Designing a nanobody against NrdH-redoxin

A methionine in a loop of NrdH-redoxin, a small bacterial redox protein, lay at the centre of the site, with several residues of the starting nanobody gathered around it. All structures and verdicts on binding here were computed, and none was checked by experiment.

Target sequence: MYMQIKIYSTPMCPYCHMLKDYLKGKGIQFEDINVATDEAAAEEMVKKSGQMGVPVSIIAKDDSTEEVIVGFDKARLNQILGIN

Starting nanobody: DVQLVESGGGLVNPGGSLRLSCAASGRTFSERIMGWFRQAPGKEREFVVAINRRGITLDAVSLEGRFTISRDNAKNTVYLQINSLRPEDTAVYYCASQPWGYGYKTYDPDEWDYWGQGTLVTVSS

Co-folded model of the target and the binder:
């Protein structure tokens, strides 16, 4: 399955660092989007997630579906990304 | 610590408008997410609207855009403009504050760490 992963984050966010380190440790590539400096990205994050907090993960699959994960939800990340 | 004090509540006629204020004191107001909740008699507190430090807003879809939040960082004040008031909008309105930079569920009152005392809005029936 081919997936594109966007992580909406800020530099000051401890859970954002934990999430990114977890994915890097699993060899999973992602786009890191800094919502502290990108107003359009921050608006997109709020619109798609219904949340104003970070991190938010948007996982786009080949079938045009998107999964939205609020926070560092390891169990859900593992399920969607096939991580054991 | 952050202290929040709401004002501007009162009795209004249906179809009217009201502006609530929330004066904040203490720590860096400009870096926090600010929001409004309300609690009608016999109901749980419910999310109304929030604004982040950059001015991006999120409102409850069920309120049909009648509630507008704004912030004035120079005055450490948050406002709630309520238009087209209905009897079901009768509630105690609470100002609340949430830390920047966490994965918070914005609509969940348990995710907000500072609260005002509330201001009562009564819409006549």
């Amino acid at each position: 399955m081919y997936m594109q992963i966007k992580i909406y984050s800020t530099p000051m966010c401890p859970y954002c660092h934990m999430l990114k380190d977890y994915l890097k440790g699993k060899g999973i590539q992602f786009e890191d989007i800094n919502v502290a400096t990108d107003e359009a990205a921050a608006e997109e994050m709020v619109k798609k997630s219904g949340q104003m907090g970070v991190p938010v993960s948007i996982i786009a699959k080949d079938d045009s579906t998107e999964e939205v994960i609020v926070g560092f939800d390891k169990a859900r990340l593992n399920q969607i990304l096939g991580i054991n | 610590d952050v202290q929040l004090v709401e004002s501007g509540g009162g009795l209004v006629n249906p179809g009217g408008s009201l502006r609530l204020s929330c004066a904040a004191s203490g720590r860096t107001f400009s870096e926090r997410i600010m929001g409004w909740f309300r609690q009608a008699p016999g109901k749980e507190r419910e999310f109304v609207v929030a604004i982040n430090r950059r001015g991006i807003t999120l409102d409850a879809v069920s309120l049909e855009g009648r509630f507008t939040i704004s912030r004035d960082n120079a005055k450490n004040t948050v406002y709630l403009q309520i238009n087209s008031l209905r009897p079901e909008d009768t509630a105690v309105y609470y100002c609340a504050s949430q830390p920047w930079g966490y994965g918070y569920k914005t609509y969940d009152p348990d995710e907000w760490d500072y609260w005002g005392q509330g201001t009562l809005v009564t819409v006549s029936s």

Numbering runs sequentially along each chain, without an antibody scheme. The methionine was target M52. Every mutation was in the binder, and each mutant was made from and compared with the best design so far, the incumbent.

The first mutant changed T to V at position 106, in CDR3, where threonine had packed on target Q51 and hydrogen-bonded to Q51 and the M52 backbone. Predicted binding was weaker, and no reliable pose emerged. Valine has a similar shape but no hydroxyl, so polarity may have mattered.

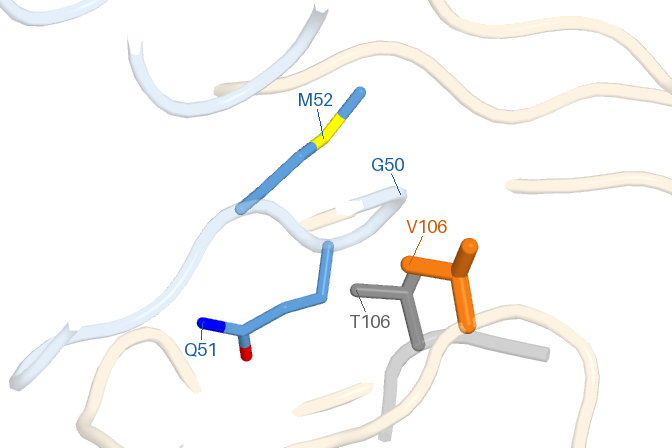
T to V at position 106 near target Q51 and M52, with the old side chain gray, the new one orange and target residues blue. These views use one predicted model apiece and draw its polar contacts as dashes; the discussion ignores those that don't recur across predictions.

Next came G to Q at position 103, where the CDR3 backbone had hydrogen-bonded to the backbone of target V54. Predicted affinity fell, and the model could not place the binder with confidence. A long side chain may have crowded this close approach.

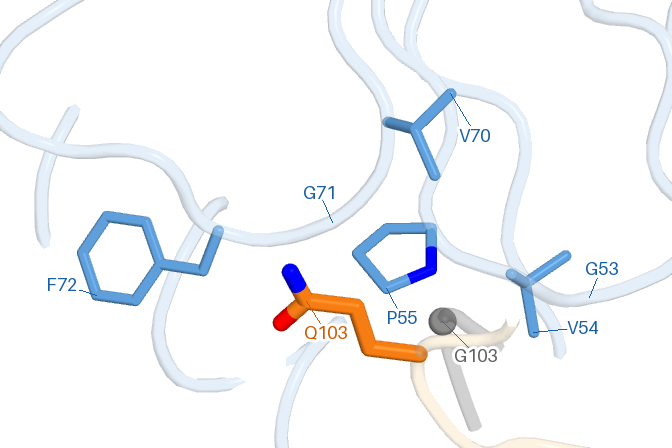
G to Q at position 103, beside target G53, V54 and P55.

W to Q at position 100 replaced a CDR3 ring that had rested on target T10. This was expected to hurt. The pose became uncertain, perhaps because a flexible polar chain could not supply the ring's packing.

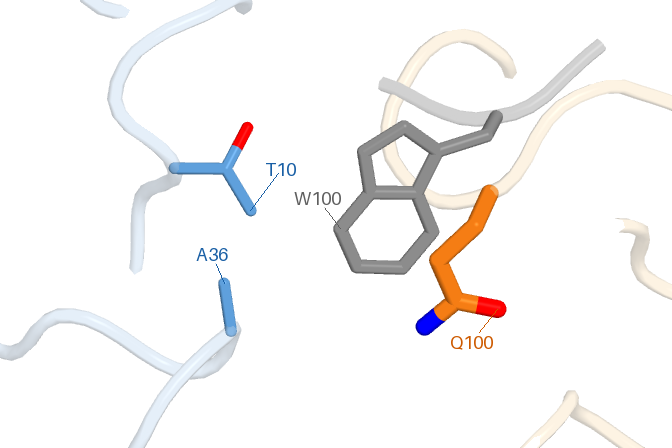
W to Q at position 100, with target T10 and A36.

Y to G at position 102 came with T to L at position 106. The tyrosine had touched target Y15 and paired with the V54 backbone, while the threonine had held Q51 and M52. Predicted binding weakened, with no dependable pose. Losing either the ring or the hydroxyl could have been responsible.

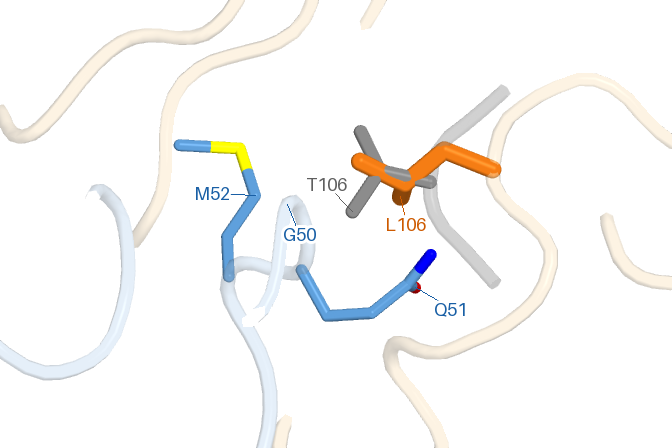
T to L at position 106, near target G50, Q51 and M52.

With the starting design still the incumbent, the next mutant combined N to Y at position 52, in CDR2, and Y to K at position 107, in CDR3. The asparagine had packed on target M52, and the old tyrosine had no lasting contact. Predicted affinity rose, and this became the incumbent. Binder Y52 lay against the methionine, a favorable pairing of ring and sulfur, while K107 only grazed target G50 and Q51. Binder R53 gained a salt bridge to target E39, W100 reached A42, and G101 bonded to T10, although binder R54 lost its bond to A36. Neither mutation could be credited alone.

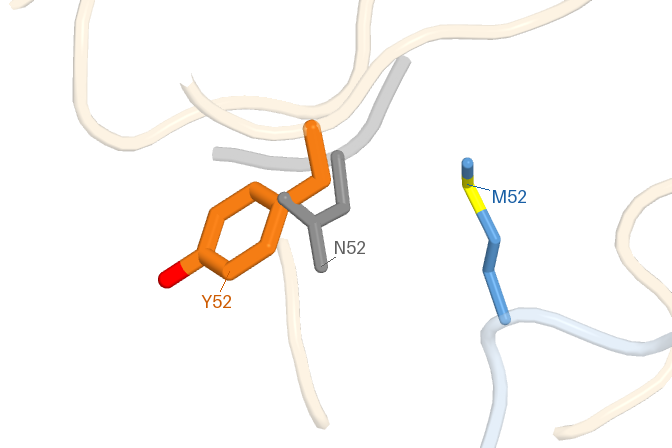
N to Y at position 52, beside target M52.

W to F at position 100 altered a ring that by then touched target V35, A42 and M52. Predicted binding was stronger, so the mutation was kept. Phenylalanine packed on V35, and binder R53 gained a hydrogen bond to the target A36 backbone. The smaller ring may have let neighboring loops settle better.

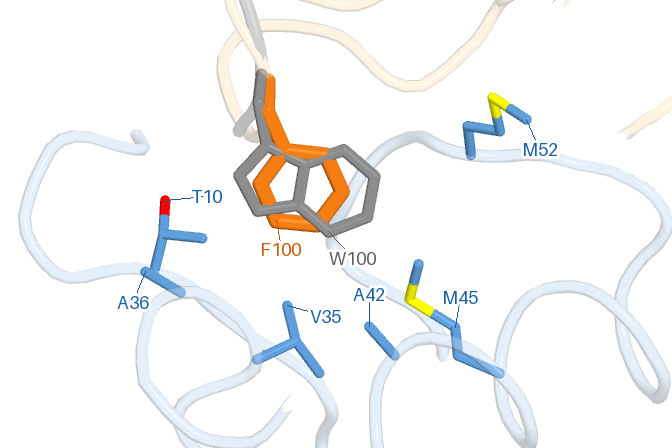
W to F at position 100, among target V35, A42 and M52.

T to L at position 106 was then tested alone, replacing packing and hydrogen bonds with target Q51 and M52. Predicted affinity fell sharply, and no credible pose remained. Leucine was probably too bulky or too nonpolar against this loop.

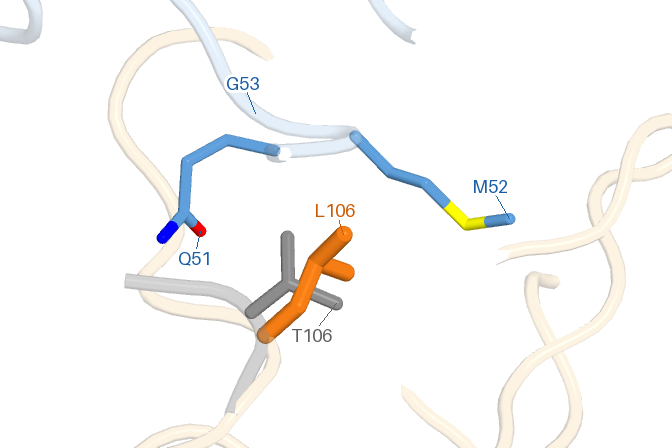
T to L at position 106, laid onto the earlier design's pose, with target Q51, M52 and G53.

T to N at position 106 was paired with K to E at position 107, changing the same threonine and the lysine that brushed target G50 and Q51. Together they were expected to hurt. Asparagine kept the packing and the bond to the M52 backbone but lost those to Q51, and glutamate made no steady contact. A new backbone bond from binder G103 to target G53 apparently did not compensate.

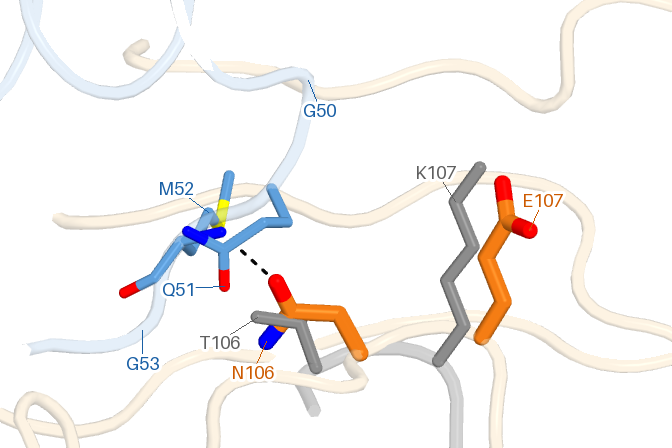
T to N at position 106 and K to E at position 107, along target G50 to G53.

Another mutant joined G to T at position 101 with T to H at position 106. The glycine backbone had bonded to target T10, and the threonine to Q51 and M52. Predicted binding was far weaker, and the binder could not be placed reliably. Either larger side chain might have obstructed CDR3.

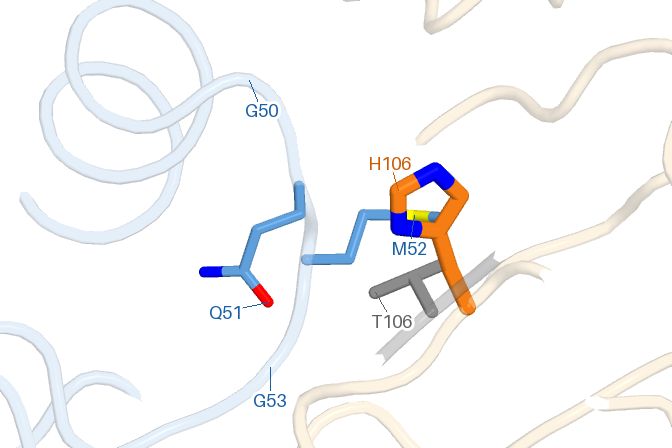
T to H at position 106, near target Q51, M52 and G53.

F to Q at position 100 and G to F at position 101 changed the residues touching target V35 and T10, respectively. Predicted affinity dropped. Glutamine bonded to the target M52 backbone and the new phenylalanine packed on C13, but these seemed poor substitutes for the original contacts.

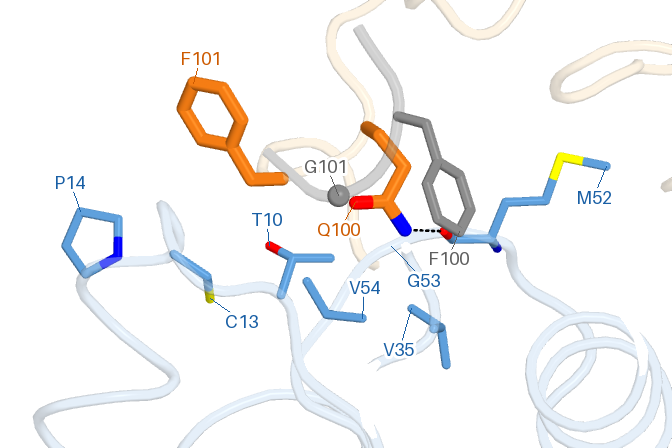
F to Q at position 100 and G to F at position 101, with target T10, C13, V35 and M52.

I to L at position 56 modified a CDR2 residue lying on the target helix at E39, A42, E43 and V46. This was expected to hurt greatly. Leucine kept all but E39. Binder Y52 reached target A42, F100 shifted from V35 to A36, and T106 lost a bond to Q51. Different branching may have disturbed the wider fit.

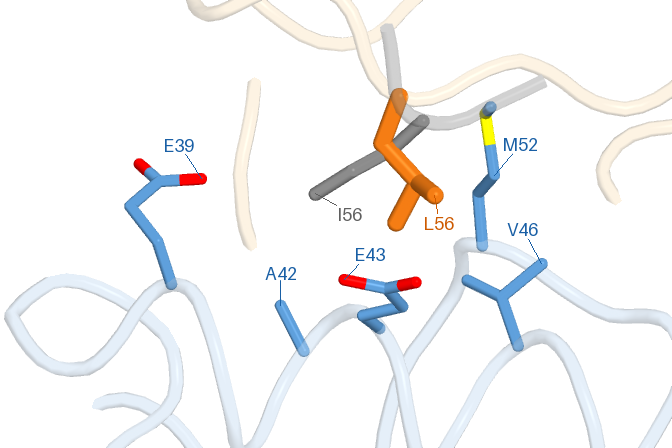
I to L at position 56, against target E39, A42, E43 and V46.

I to V at position 33 shortened a CDR1 side chain packed on target M52. Predicted binding was weaker. Valine still touched the methionine, but binder L58 no longer did, suggesting a looser pocket.

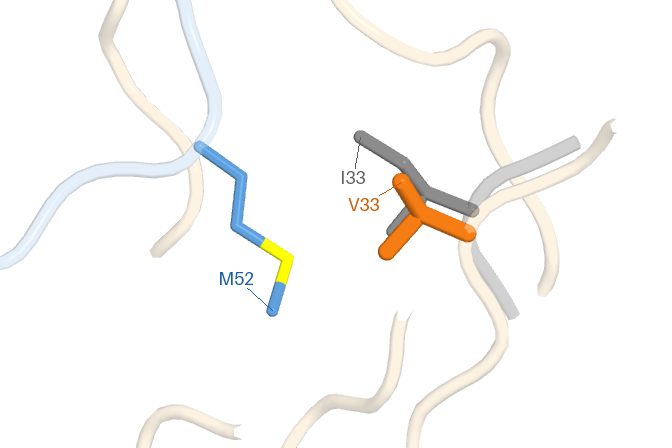
I to V at position 33, beside target M52.

F to Y at position 100 added a hydroxyl to the ring on target V35. Predicted affinity declined. Tyrosine touched both V35 and T10, so lost packing did not explain it, though partly burying a polar group might have been costly.

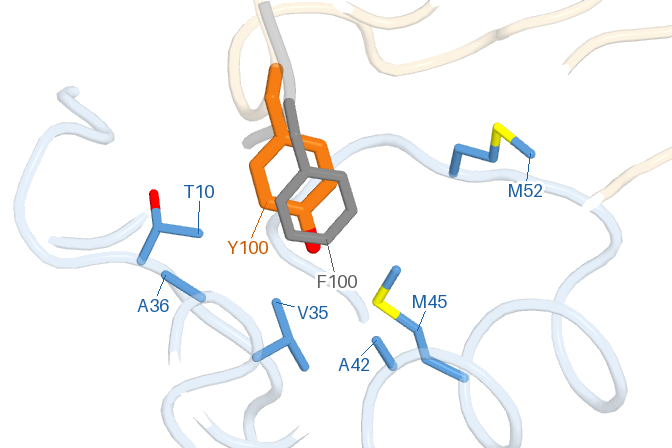
F to Y at position 100, with target T10, V35 and M45.

G to S at position 103 revisited the glycine paired with the target V54 backbone. It was expected to help, and the mutant became the incumbent. Serine kept that bond, binder Y104 also paired with V54, and K107 bonded to the target G50 backbone, while T106 gave up its bonds to Q51. A small side chain apparently fitted where glutamine had not.

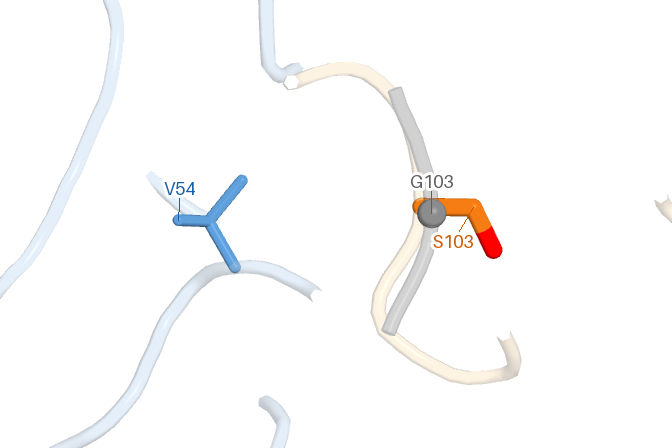
G to S at position 103, beside target V54.

Y to L at position 104 came with T to V at position 106. The tyrosine had packed on target Y15, V70 and G71 and paired with V54, and the threonine had bonded to M52. Predicted binding was much weaker. Leucine touched V54 and G71, valine merely packed on M52, and binder G101, S103 and K107 lost their hydrogen bonds to the target. The pair seemed to unseat CDR3.

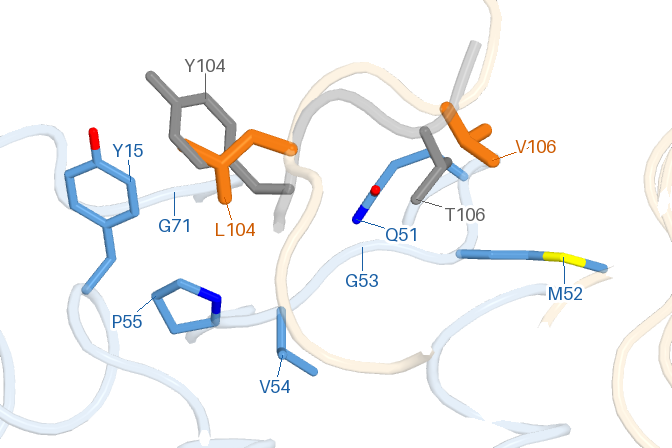
Y to L at position 104 and T to V at position 106, with target Y15, M52, V54 and G71.

R to E at position 53, in CDR2, accompanied Y to W at position 102. The arginine had bonded to target A36 and formed a salt bridge with E39, while the tyrosine now rested on M12. Predicted affinity fell steeply. Tryptophan stayed on M12 and binder T106 gained a bond to target G53, but glutamate only packed on E39. Repulsion between like charges was a plausible cause, although it was not tested alone.

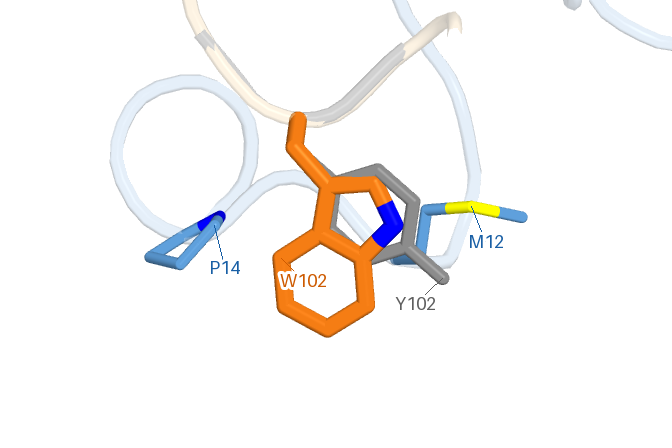
Y to W at position 102, near target M12 and P14.

I to K at position 56 put a charge where isoleucine had covered target E39, A42, E43 and V46. Predicted binding weakened greatly, leaving no trustworthy pose. Despite the nearby glutamates, this patch seemed to need isoleucine's particular nonpolar shape.

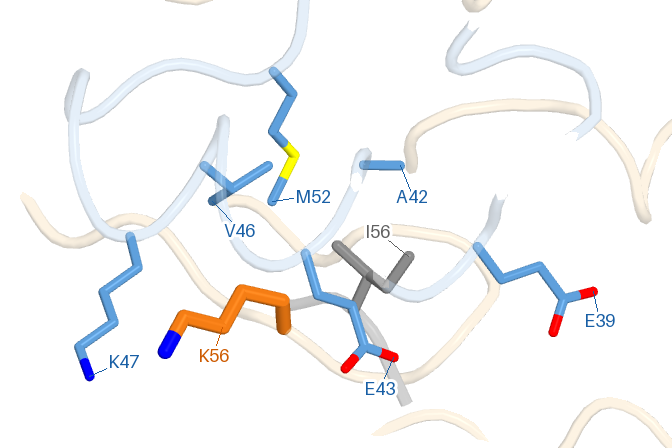
I to K at position 56, with target E39, A42, E43 and V46.

E to T at position 31, in CDR1, was combined with L to T at position 58, in CDR2. The glutamate had no steady contact, and the leucine had packed on target V46, G50, Q51 and M52. Predicted affinity rose, and both mutations were kept. Binder T31 stayed clear of the target, while T58 touched M52 and bonded to the G50 backbone. That bond may have helped, though it was not isolated. Meanwhile binder R53 lost its bond to target A36, I56 left E39, and T106 lost its bond to M52.

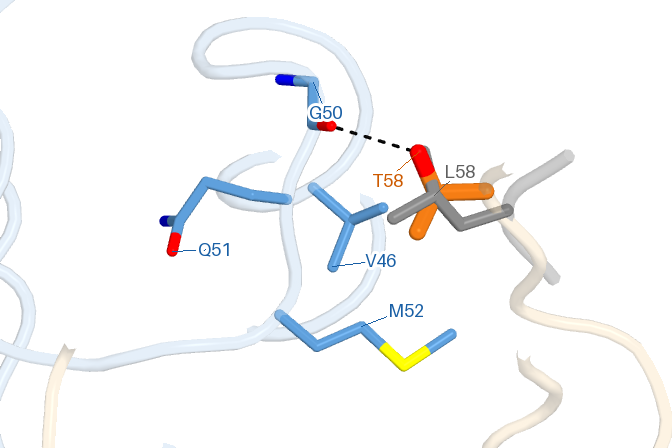
L to T at position 58, with target V46, G50, Q51 and M52.

This mutant was the best overall, with a confidently modelled interface and far stronger predicted binding than the start. It carried T31, Y52, T58, F100, S103 and K107.

Final nanobody: DVQLVESGGGLVNPGGSLRLSCAASGRTFSTRIMGWFRQAPGKEREFVVAIYRRGITTDAVSLEGRFTISRDNAKNTVYLQINSLRPEDTAVYYCASQPFGYSYKTKDPDEWDYWGQGTLVTVSS

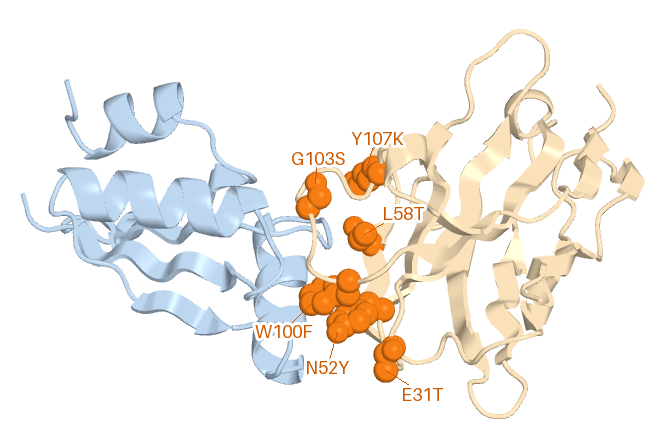
The final complex, with the target pale blue, the binder pale orange and side chains that differ from the start as orange spheres.

The predictions favored enclosing target M52 with binder I33, A50, Y52 and T58, the last also bonding to target G50. They favored isoleucine at binder position 56 on the target helix and phenylalanine at 100 against target V35 and M45. In CDR3 they favored backbone bonds from G101 to target T10 and from S103 and Y104 to target V54, with the Y104 ring on target Y15, V70 and G71. Arginine at binder position 53 seemed suited to target E39, and no mutant replacing binder T106 improved on threonine, even though its contacts shifted. The predictions disfavored shortening binder I33, leucine or lysine at 56, polar substitutes at 100, a long side chain at 103 and, less certainly, bulk at 101 or an acid at 53.